# An antibody Fv against a Treponema toxin

A glutamate on a helix near the N-terminus marks this site on a toxin from an unclassified Treponema. Beside it lie a loop bearing adjacent tyrosines and a patch of proline, methionine and isoleucine. All structures and binding outcomes here were computed, not measured.

Target sequence: MNEEQSIRDYLIKVKKALKNPKNVYFVPRTKNTRELVALGLSVADVMRIILRLEPRDYYAGPEKVRDGTPGAVMIFHRPYGSMILYIKLVLLIVDGVERVKILSFHEEGQHE

Starting Fv: VH: DVQLQESGPSLVKPSQTLSLTCSVTGDSSTLGRWSWIRKFPGNRLEYMGYVNNSEYIFYNPSLKSRISITRDTSKNQYYLDLNSVTTEDTATYYCANHKLDYWGQGTLVTVSA VL: DIVLTQSPATLSVTPGNSVSLSCRASQSVDYMLHWYQQKSHESPRLLIKYAAHRDSGIPSRFRGRGRGTRFRLSINSVETEDFGMYFCQQSLTTLYTFGGGTKLEIK

Modelled complex:
């Protein structure tokens, strides 16, 4: 399997999980909340943007989650209006169910 | 931020292997895919290939029988080997990150008897 | 391979005047087109990413436009530090390709 197909397969699973909001977890950080407000985006907007990700938006990964939680981390960069979005996702499989953590969603170039 | 630096010999004889090292320092958020690019006399740029931390490799098809890109993640070092060089391989060699927004300083390699 | 054709090959300009550089792709690269500046004995420097987005620290006199197969880099009021080579690069395909470059030189 080449890298592009691996990224495509990852995104298929992410988008499948996004069909049920109970399978999506936005990491509860003050930084994430402040950054969505600064961008003028709702959680629904975030979901719509992630649903539009393509392999060409890939920036980095897959990487293991630092705390040892089973999962695959990928980072994407995608133009949005006058800015480039930085999107960091974790795809997990818990009890046969695909779930997505949104670890980061902010303008590219900001301190992570 | 990421800093990249190429090192290796500046002169290589024809038929030998050109071997270069890319040393990477800085923020790990940009680590994942490391590219080699070369610039020929006359300002033509050629993307040579990449390696990432998950051992995916891509080689430019024009080089695939001669090129090897490898890594030592414990040293944050990435290596280019180009076999059976000729004078046409004389170029400045760069390493860069995936999106080519961070480049090393470049190293001129001359292939000459 | 996606071929990028840059024109003109050389562009002579008096500082203070404005210029426009062209890059044409042999097939659509959508917005996956980037511009680099390279001065003598330096590494390429990213100027514009995704057709129109200036990289951090790039002066506002540099502007990119285009989508698909036709792209332009504009430099308003050229300054003496702007002389050098300019390359376009596409990232739509795994094999990145570069244009042949435009040399911007003092008139």
């Amino acid at each position: 399997m080449n890298e592009e197909q691996s990224i495509r397969d990852y995104l298929i699973k992410v988008k499948k999980a996004l069909k049920n909001p109970k399978n999506v977890y936005f990491v509860p950080r003050t930084k994430n909340t402040r950054e969505l407000v600064a961008l003028g985006l709702s959680v629904a907007d975030v979901m719509r943007i992630i649903l539009r990700l393509e392999p060409r938006d890939y920036y980095a990964g897959p990487e293991k989650v630092r705390d040892g939680t089973p999962g695959a981390v990928m980072i994407f960069h995608r133009p949005y209006g006058s800015m480039i979005l930085y999107i960091k996702l974790v795809l997990l499989i818990v009890d046969g169910v695909e779930r997505v953590k949104i670890l980061s969603f902010h303008e590219e170039g900001q301190h992570e | 931020d990421v800093q990249l630096q190429e090192s290796g010999p500046s002169l290589v004889k024809p038929s030998q292997t050109l071997s270069l090292t890319c040393s990477v320092t800085g923020d790990s958020s940009t680590l994942g895919r490391w590219s080699w690019i070369r610039k020929f006399p006359g300002n033509r740029l050629e993307y040579m290939g990449y390696v990432n931390n998950s051992e995916y490799i891509f080689y430019n098809p024009s080089l695939k029988s001669r090129i090897s890109i490898t890594r030592d993640t414990s040293k944050n070092q990435y290596y280019l080997d180009l076999n059976s060089v000729t004078t046409e391989d004389t170029a400045t060699y760069y390493c860069a990150n995936h999106k080519l927004d961070y480049w090393g300083q470049g190293t001129l390699v001359t292939v000459s008897a | 391979d996606i071929v990028l054709t840059q024109s003109p090959a050389t562009l002579s300009v008096t500082p203070g005047n404005s210029v426009s550089l062209s890059c044409r792709a042999s097939q659509s690269v959508d917005y996956m087109l980037h511009w680099y500046q390279q001065k003598s004995h330096e590494s390429p420097r990213l100027l514009i990413k995704y057709a129109a987005h200036r990289d951090s620290g790039i002066p506002s006199r540099f502007r990119g436009r285009g989508r698909g197969t036709r792209f332009r880099l504009s430099i308003n009021s050229v300054e003496t530090e702007d002389f050098g080579m300019y390359f376009c690069q596409q990232s739509l395909t795994t094999l990145y390709t570069f244009g042949g470059g435009t040399k911007l030189e003092i008139k």

Numbering runs sequentially along each chain rather than by an antibody scheme. Each variant was built on the running best and compared with it. Substitutions came in groups, so the reasons offered are inferences.

## The target's P79 patch and Y59 loop

The first variant was heavy-chain S29K+N97Y with light-chain H53Y. S29 and N97 had only grazed target I75 and Y59, respectively, while H53 lay against target S82, M83 and I84. Due to these substitutions, the predicted interaction was reinforced, and the variant became the running best. K29 and Y97 made no lasting contact, but Y53 also reached target P79 and hydrogen-bonded to the G81 backbone. A larger ring probably suited this mostly nonpolar patch.

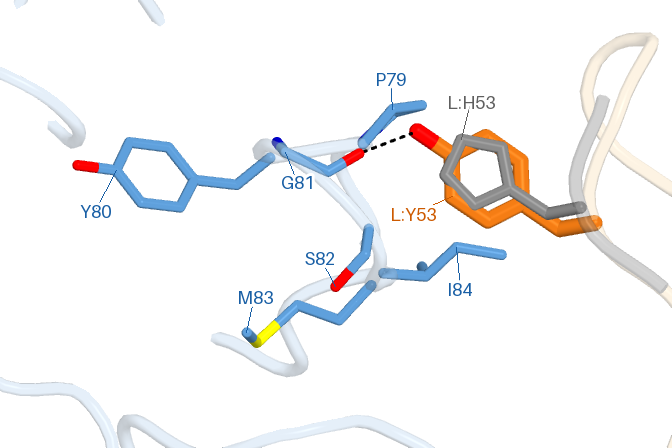
Light-chain H53Y beside target P79 to I84, with the old side chain gray, the new one orange and target residues blue. In every panel, a dashed line is a polar contact in that particular model; the text counts only contacts that most of the models share.

In heavy-chain G32P+Y50F+D101S, G32 had skimmed target Y59 to G61, Y50 had hydrogen-bonded to target E3, and D101 to target Y59. Engineered into the running best, the set loosened predicted binding. F50 still touched E3 but lacked the bonding hydroxyl, and S101 lost Y59. Heavy-chain L31 also lost its backbone bond to target G61, perhaps because the neighboring proline constrained the loop.

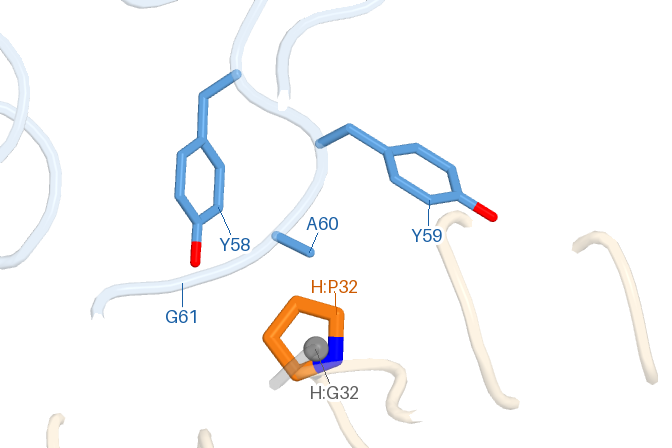
Heavy-chain G32P near target Y58, Y59, A60 and G61.

Heavy-chain Y56G came with light-chain Y50I+Y53N. Y56 had covered target M1, E3 and S6, and the light-chain tyrosines had shared target P79 and I84. The outcome was a large loss of predicted binding. No reliable complex was modelled, plausibly because aromatic surface vanished from both ends of the interface.

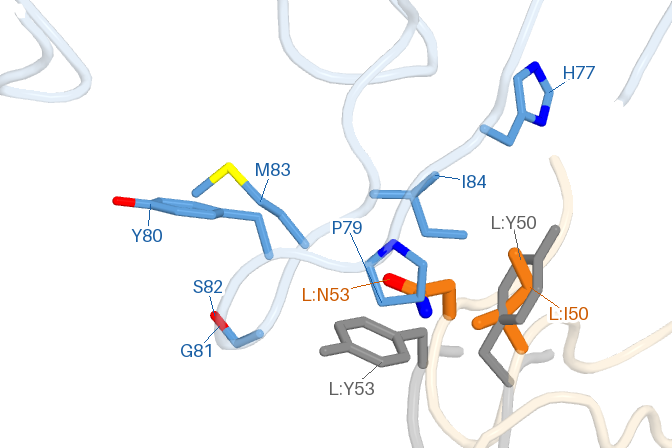
Light-chain Y53N+Y50I with target H77 and P79 to I84.

## The target's N-terminal helix and R56

Heavy-chain Y56G+D101E was paired with light-chain Y31R. Y56 had hydrogen-bonded to target S6, D101 to target Y59, and Y31 to target D57 while resting on R56 and P79. Predicted binding after these changes was reduced. E101 kept its bond, but G56 lost the helix and R31 only brushed target P79 and G81. The missing rings were the likelier cost.

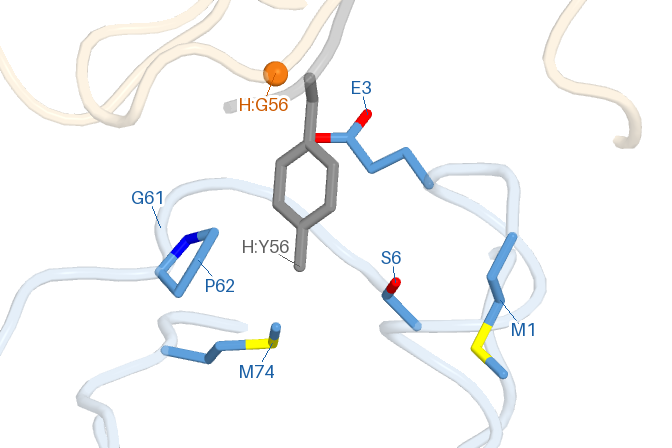
Heavy-chain Y56G near target M1, E3, S6 and P62.

Heavy-chain R33V+N52Q came with light-chain M32E. R33 had formed a salt bridge with target E3, N52 had lightly touched target E3, Y58 and G61, and M32 had leaned on target R56. Were the binder to take on this set, the expected result would be a severe loss of binding. No dependable pose emerged. Valine cannot pair with a carboxylate, which may have contributed.

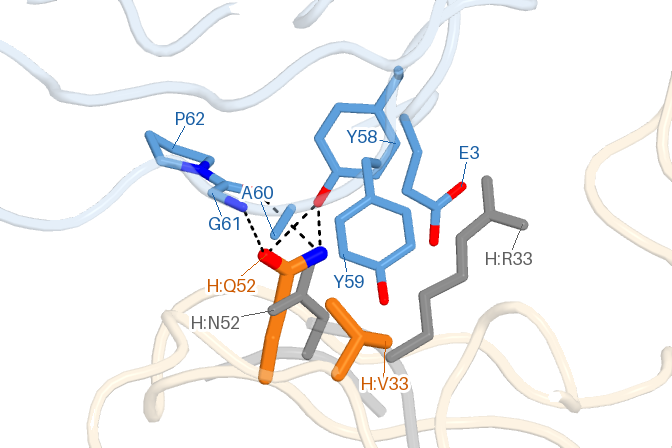
Heavy-chain N52Q+R33V with target E3 and Y58 to P62.

In heavy-chain N53D+H98F with light-chain Y53F, N53 had bonded to the target P62 backbone, H98 had rested on target Y59, and Y53 had covered the P79 patch. The combination was computed to be favorable and became the running best. D53 made no steady contact, F98 extended onto target A60, and F53 kept the packing without the G81 bond. Nonpolar ring contact apparently mattered more here than the surrendered hydrogen bonds.

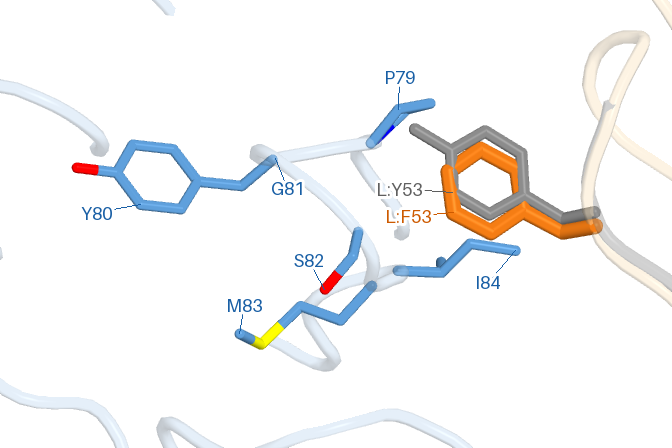
Light-chain Y53F beside target P79 to I84.

## The target's G61 to E63 stretch and its neighbors

Heavy-chain L31S came with light-chain M32N+Y50W. L31 had touched target E63 and bonded backbone to backbone with G61, M32 had met target R56, and Y50 target P79 and I84. Due to these substitutions, the modelled interaction was badly undermined. S31 added a backbone bond to E63 and W50 reached target H77, but N32 hardly met R56. Light-chain D30 lost its R56 salt bridge, suggesting that the bulkier tryptophan or shorter asparagine had unsettled that edge.

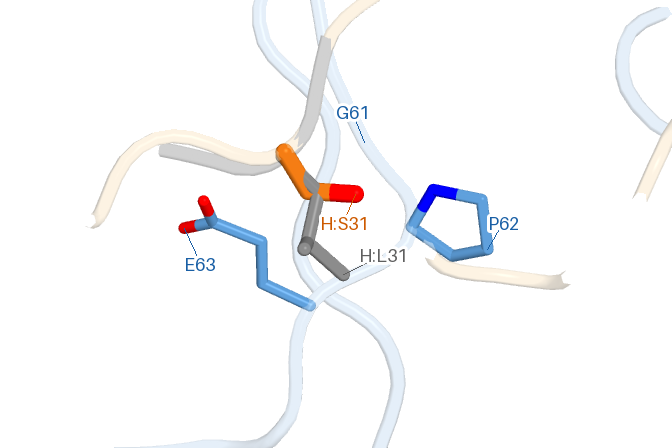
Heavy-chain L31S with target G61, P62 and E63.

Heavy-chain L31R+Y50F came with light-chain Y50R. L31 had lain along target G61 and E63, heavy-chain Y50 had bonded to target E3, and light-chain Y50 had covered target P79 and I84. Introduced into the running best, they greatly loosened predicted binding, leaving no credible pose. A charge on the nonpolar patch and a lost E3 bond were both plausible causes.

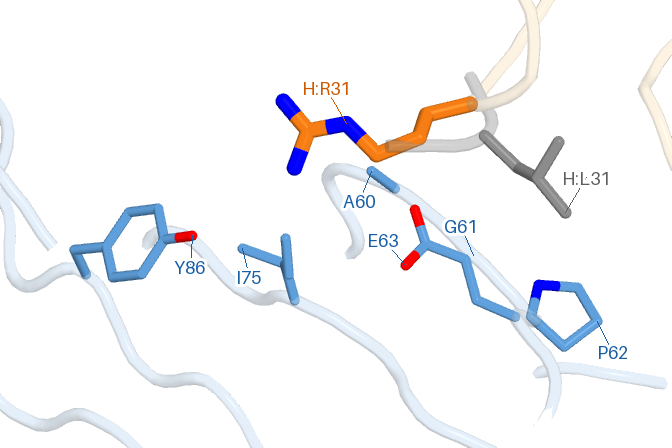
Heavy-chain L31R near target A60 to E63.

In heavy-chain K29S+N52R+D101E, K29 had had no steady partner, N52 had bonded to target E3, and D101 to target Y59. The outcome was a loss of predicted binding. R52 formed a salt bridge with E3 and bonded to target Y58 and G61, and E101 kept its bond. However, heavy-chain S54 lost target P62 and Y56 lost target N2, so the long arginine may have displaced its own loop.

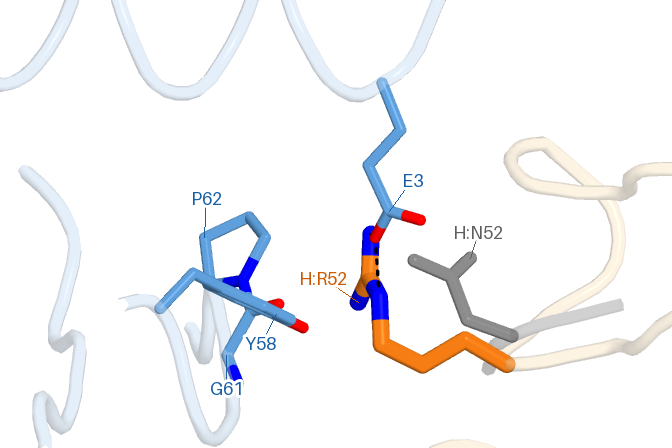
Heavy-chain N52R with target E3, Y58, G61 and P62.

Heavy-chain R33N+Y56K+F98M replaced the salt bridge to target E3, the ring on target N2, E3 and S6, and the ring on target Y59 and A60. Predicted binding afterward was sharply reduced. N33 only grazed target Y58, K56 found no steady partner, and M98 kept just Y59. Heavy-chain N52 also let go of E3, so the grip on the helix seemed largely dismantled.

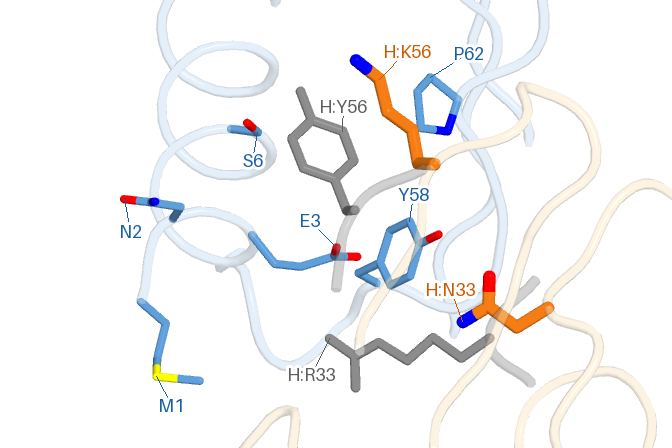
Heavy-chain Y56K+R33N near target M1, N2, E3, S6 and Y58.

## The target's R56 to Y59 segment and P79

Heavy-chain K29R+K99R came with light-chain Y50I. K29 had been free of steady contacts, K99 had bonded to the target Y58 backbone and touched Y59, and Y50 had covered target P79 and I84. Were the binder to adopt these, a large loss of binding would be expected. R29 stayed free, while R99 and I50 kept their predecessors' partners, so the contacts did not explain the result.

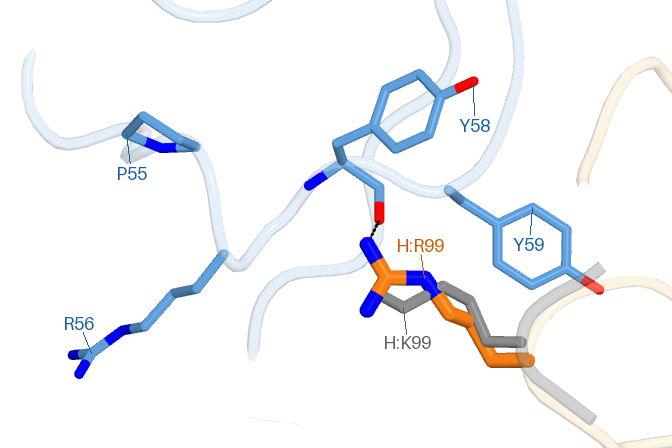
Heavy-chain K99R with target P55, R56, Y58 and Y59.

In heavy-chain T30S+S54G with light-chain Y31H, T30 had lacked a steady partner, S54 had bonded to the target P62 backbone, and Y31 had rested on target P79. The set was computed to be unfavorable. S30 gained a bond to target E63 and H31 kept P79, but G54 only skimmed P62. Heavy-chain N52 turned from target E3 to Y58 and G61, possibly weakening the hold on the helix.

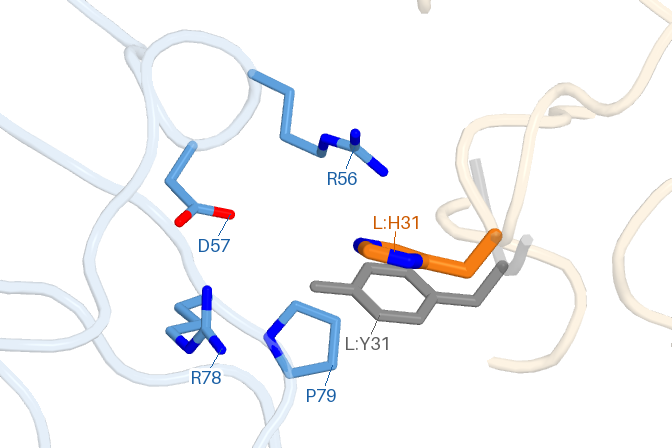
Light-chain Y31H with target R56, D57, R78 and P79.

Light-chain Y31T+M32W+Y50E altered residues that had touched target P79, R56, and P79 with I84, respectively. Due to these substitutions, the predicted interaction was severely undermined, and no trustworthy pose was found. Glutamate was probably a poor match for the nonpolar patch, and tryptophan may have crowded R56.

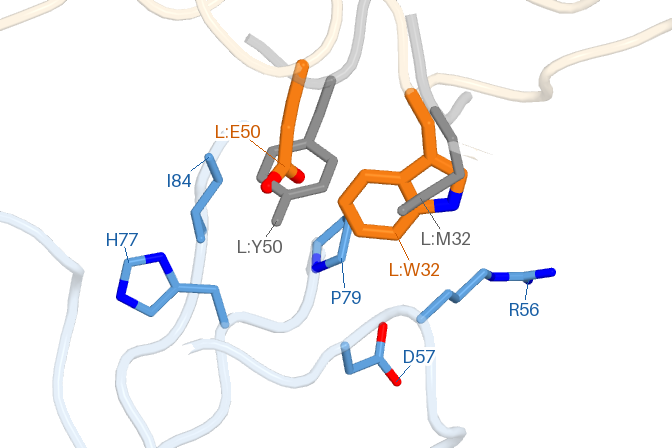
Light-chain Y50E+M32W near target R56, D57, H77, P79 and I84.

In light-chain Y31F+Y50H+L92Y, both tyrosines had rested on target P79, Y50 also on I84, and L92 had grazed target R56. Built into the running best, the set greatly loosened modelled binding. H50 kept its partners, but F31 lost P79. Y92 packed against R56 and bonded to it through the backbone, perhaps at the expense of the light-chain D30 salt bridge, which disappeared.

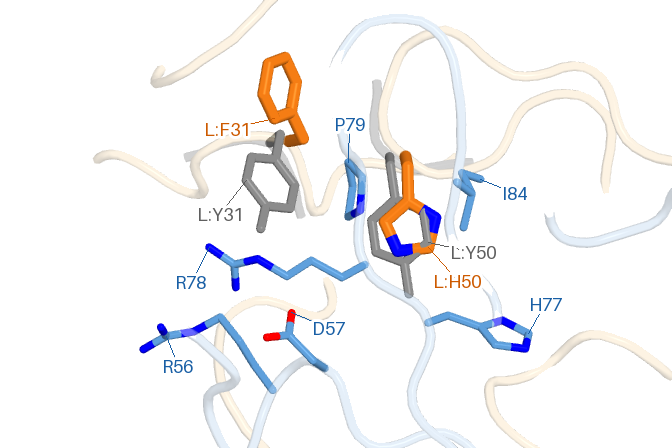
Light-chain Y50H+Y31F with target R56, H77, P79 and I84.

## Around target E3, Y59 and E108

Heavy-chain N52Q+Y56H came with light-chain Y31M. N52 had bonded to target E3, Y56 to target S6, and Y31 had touched target P79. The outcome was a large loss of predicted binding. M31 kept P79, but Q52 traded E3 for target Y58 and G61, and H56 only brushed S6. Histidine was probably too short to cover the helix as tyrosine had.

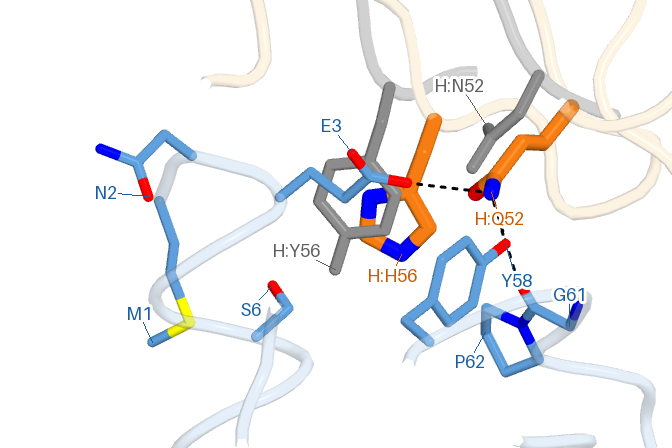
Heavy-chain Y56H+N52Q with target N2, E3, S6, Y58 and G61.

In heavy-chain N52G+F98Y+D101G, N52 had bonded to target E3, F98 had covered target Y59 and A60, and D101 had bonded to Y59. Computed binding after these changes was reduced. Y98 reached target H77 and bonded to E108 and the Q110 backbone, but neither glycine held a contact, and heavy-chain Y56 lost its bond to target S6. The new bonds apparently could not offset these losses.

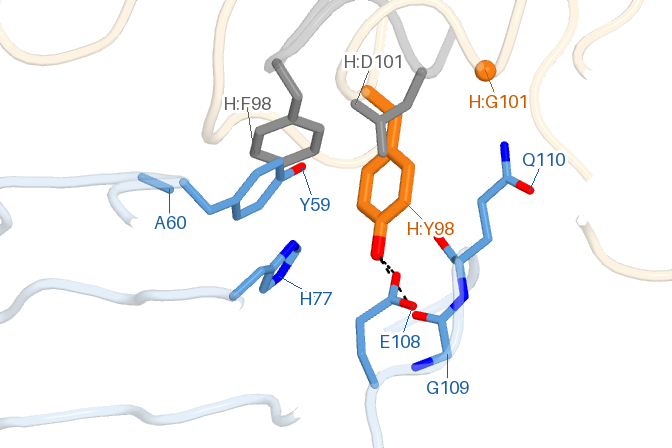
Heavy-chain F98Y+D101G near target Y59, A60, H77, E108 and Q110.

Heavy-chain R33Y came with light-chain Y31L+Y50S. R33 had paired with target E3 and leaned on Y58, while both tyrosines had met target P79. Were the binder to take these on, the predicted result would be a severe loss of binding. No convincing pose formed, plausibly because the salt bridge and the rings on P79 went together.

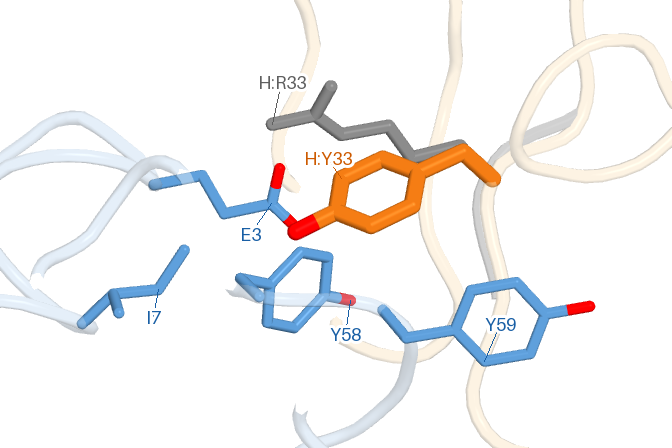
Heavy-chain R33Y, laid onto the earlier design's pose, with target E3, I7, Y58 and Y59.

Heavy-chain L31F+D101E came with light-chain K49R. L31 had met target G61 and E63, D101 target Y59, and the framework residue K49 had touched target I84 and paired with E108. The combination was predicted to be favorable and became the running best. Each new residue kept those contacts, and heavy-chain N52 added bonds to target Y58 and G61 while retaining E3. Larger side chains of similar character may have fitted more snugly.

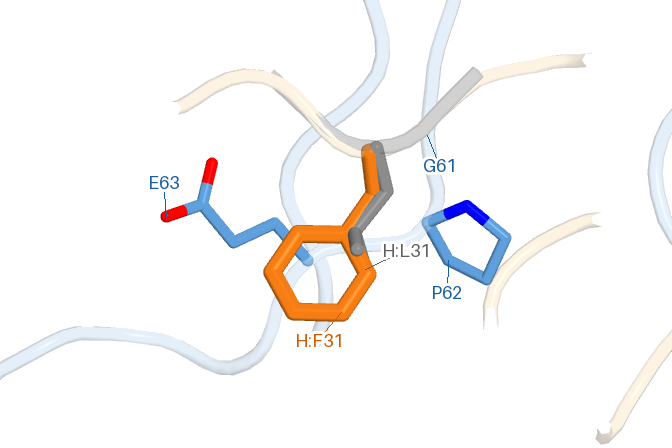
Heavy-chain L31F with target G61, P62 and E63.

## The resulting interface

That variant was the best overall, with a confidently modelled interface and far better predicted binding than the start. It carried heavy-chain S29K+L31F+N53D+N97Y+H98F+D101E and light-chain K49R+H53F.

Final Fv: VH: DVQLQESGPSLVKPSQTLSLTCSVTGDSKTFGRWSWIRKFPGNRLEYMGYVNDSEYIFYNPSLKSRISITRDTSKNQYYLDLNSVTTEDTATYYCAYFKLEYWGQGTLVTVSA VL: DIVLTQSPATLSVTPGNSVSLSCRASQSVDYMLHWYQQKSHESPRLLIRYAAFRDSGIPSRFRGRGRGTRFRLSINSVETEDFGMYFCQQSLTTLYTFGGGTKLEIK

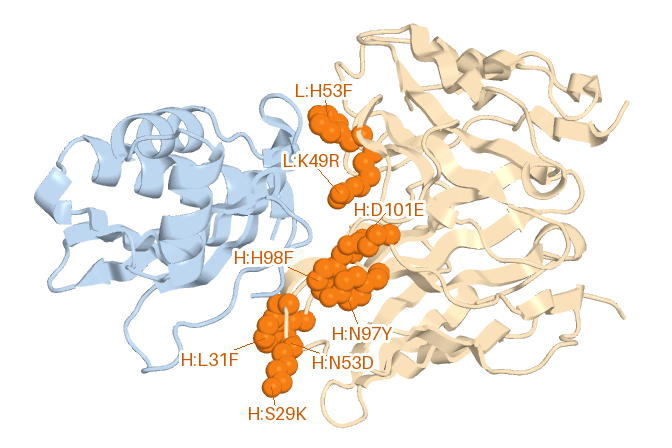
The whole final complex, with the target pale blue, the binder pale orange and side chains that differ from the start as orange spheres.

## What the target wants

At target E3 and its helix, the predictions favored heavy-chain R33 for the salt bridge, Y50 and N52 as hydrogen-bond donors, and Y56 as a cover reaching S6. Along target Y58 to E63, they favored nonpolar rings at heavy-chain 31 and 98, lysine at 99, and an acid at 101. Glutamate there appeared in both better and worse variants, so its advantage over aspartate remained unproven.

On the target's P79 to I84 patch, they favored light-chain Y31, Y50 and a phenylalanine or tyrosine at 53. Target R56 was best served by light-chain D30 and M32, and target E108 by a positive side chain at light-chain 49.

The predictions argued against replacing heavy-chain R33, Y50, N52 or Y56, or light-chain Y31, M32 or Y50. Every variant that did so fared worse, and those changing light-chain Y50 always far worse, although none isolated a single position. They also argued against adding new polar contacts at the cost of the established ones to target E3 and R56.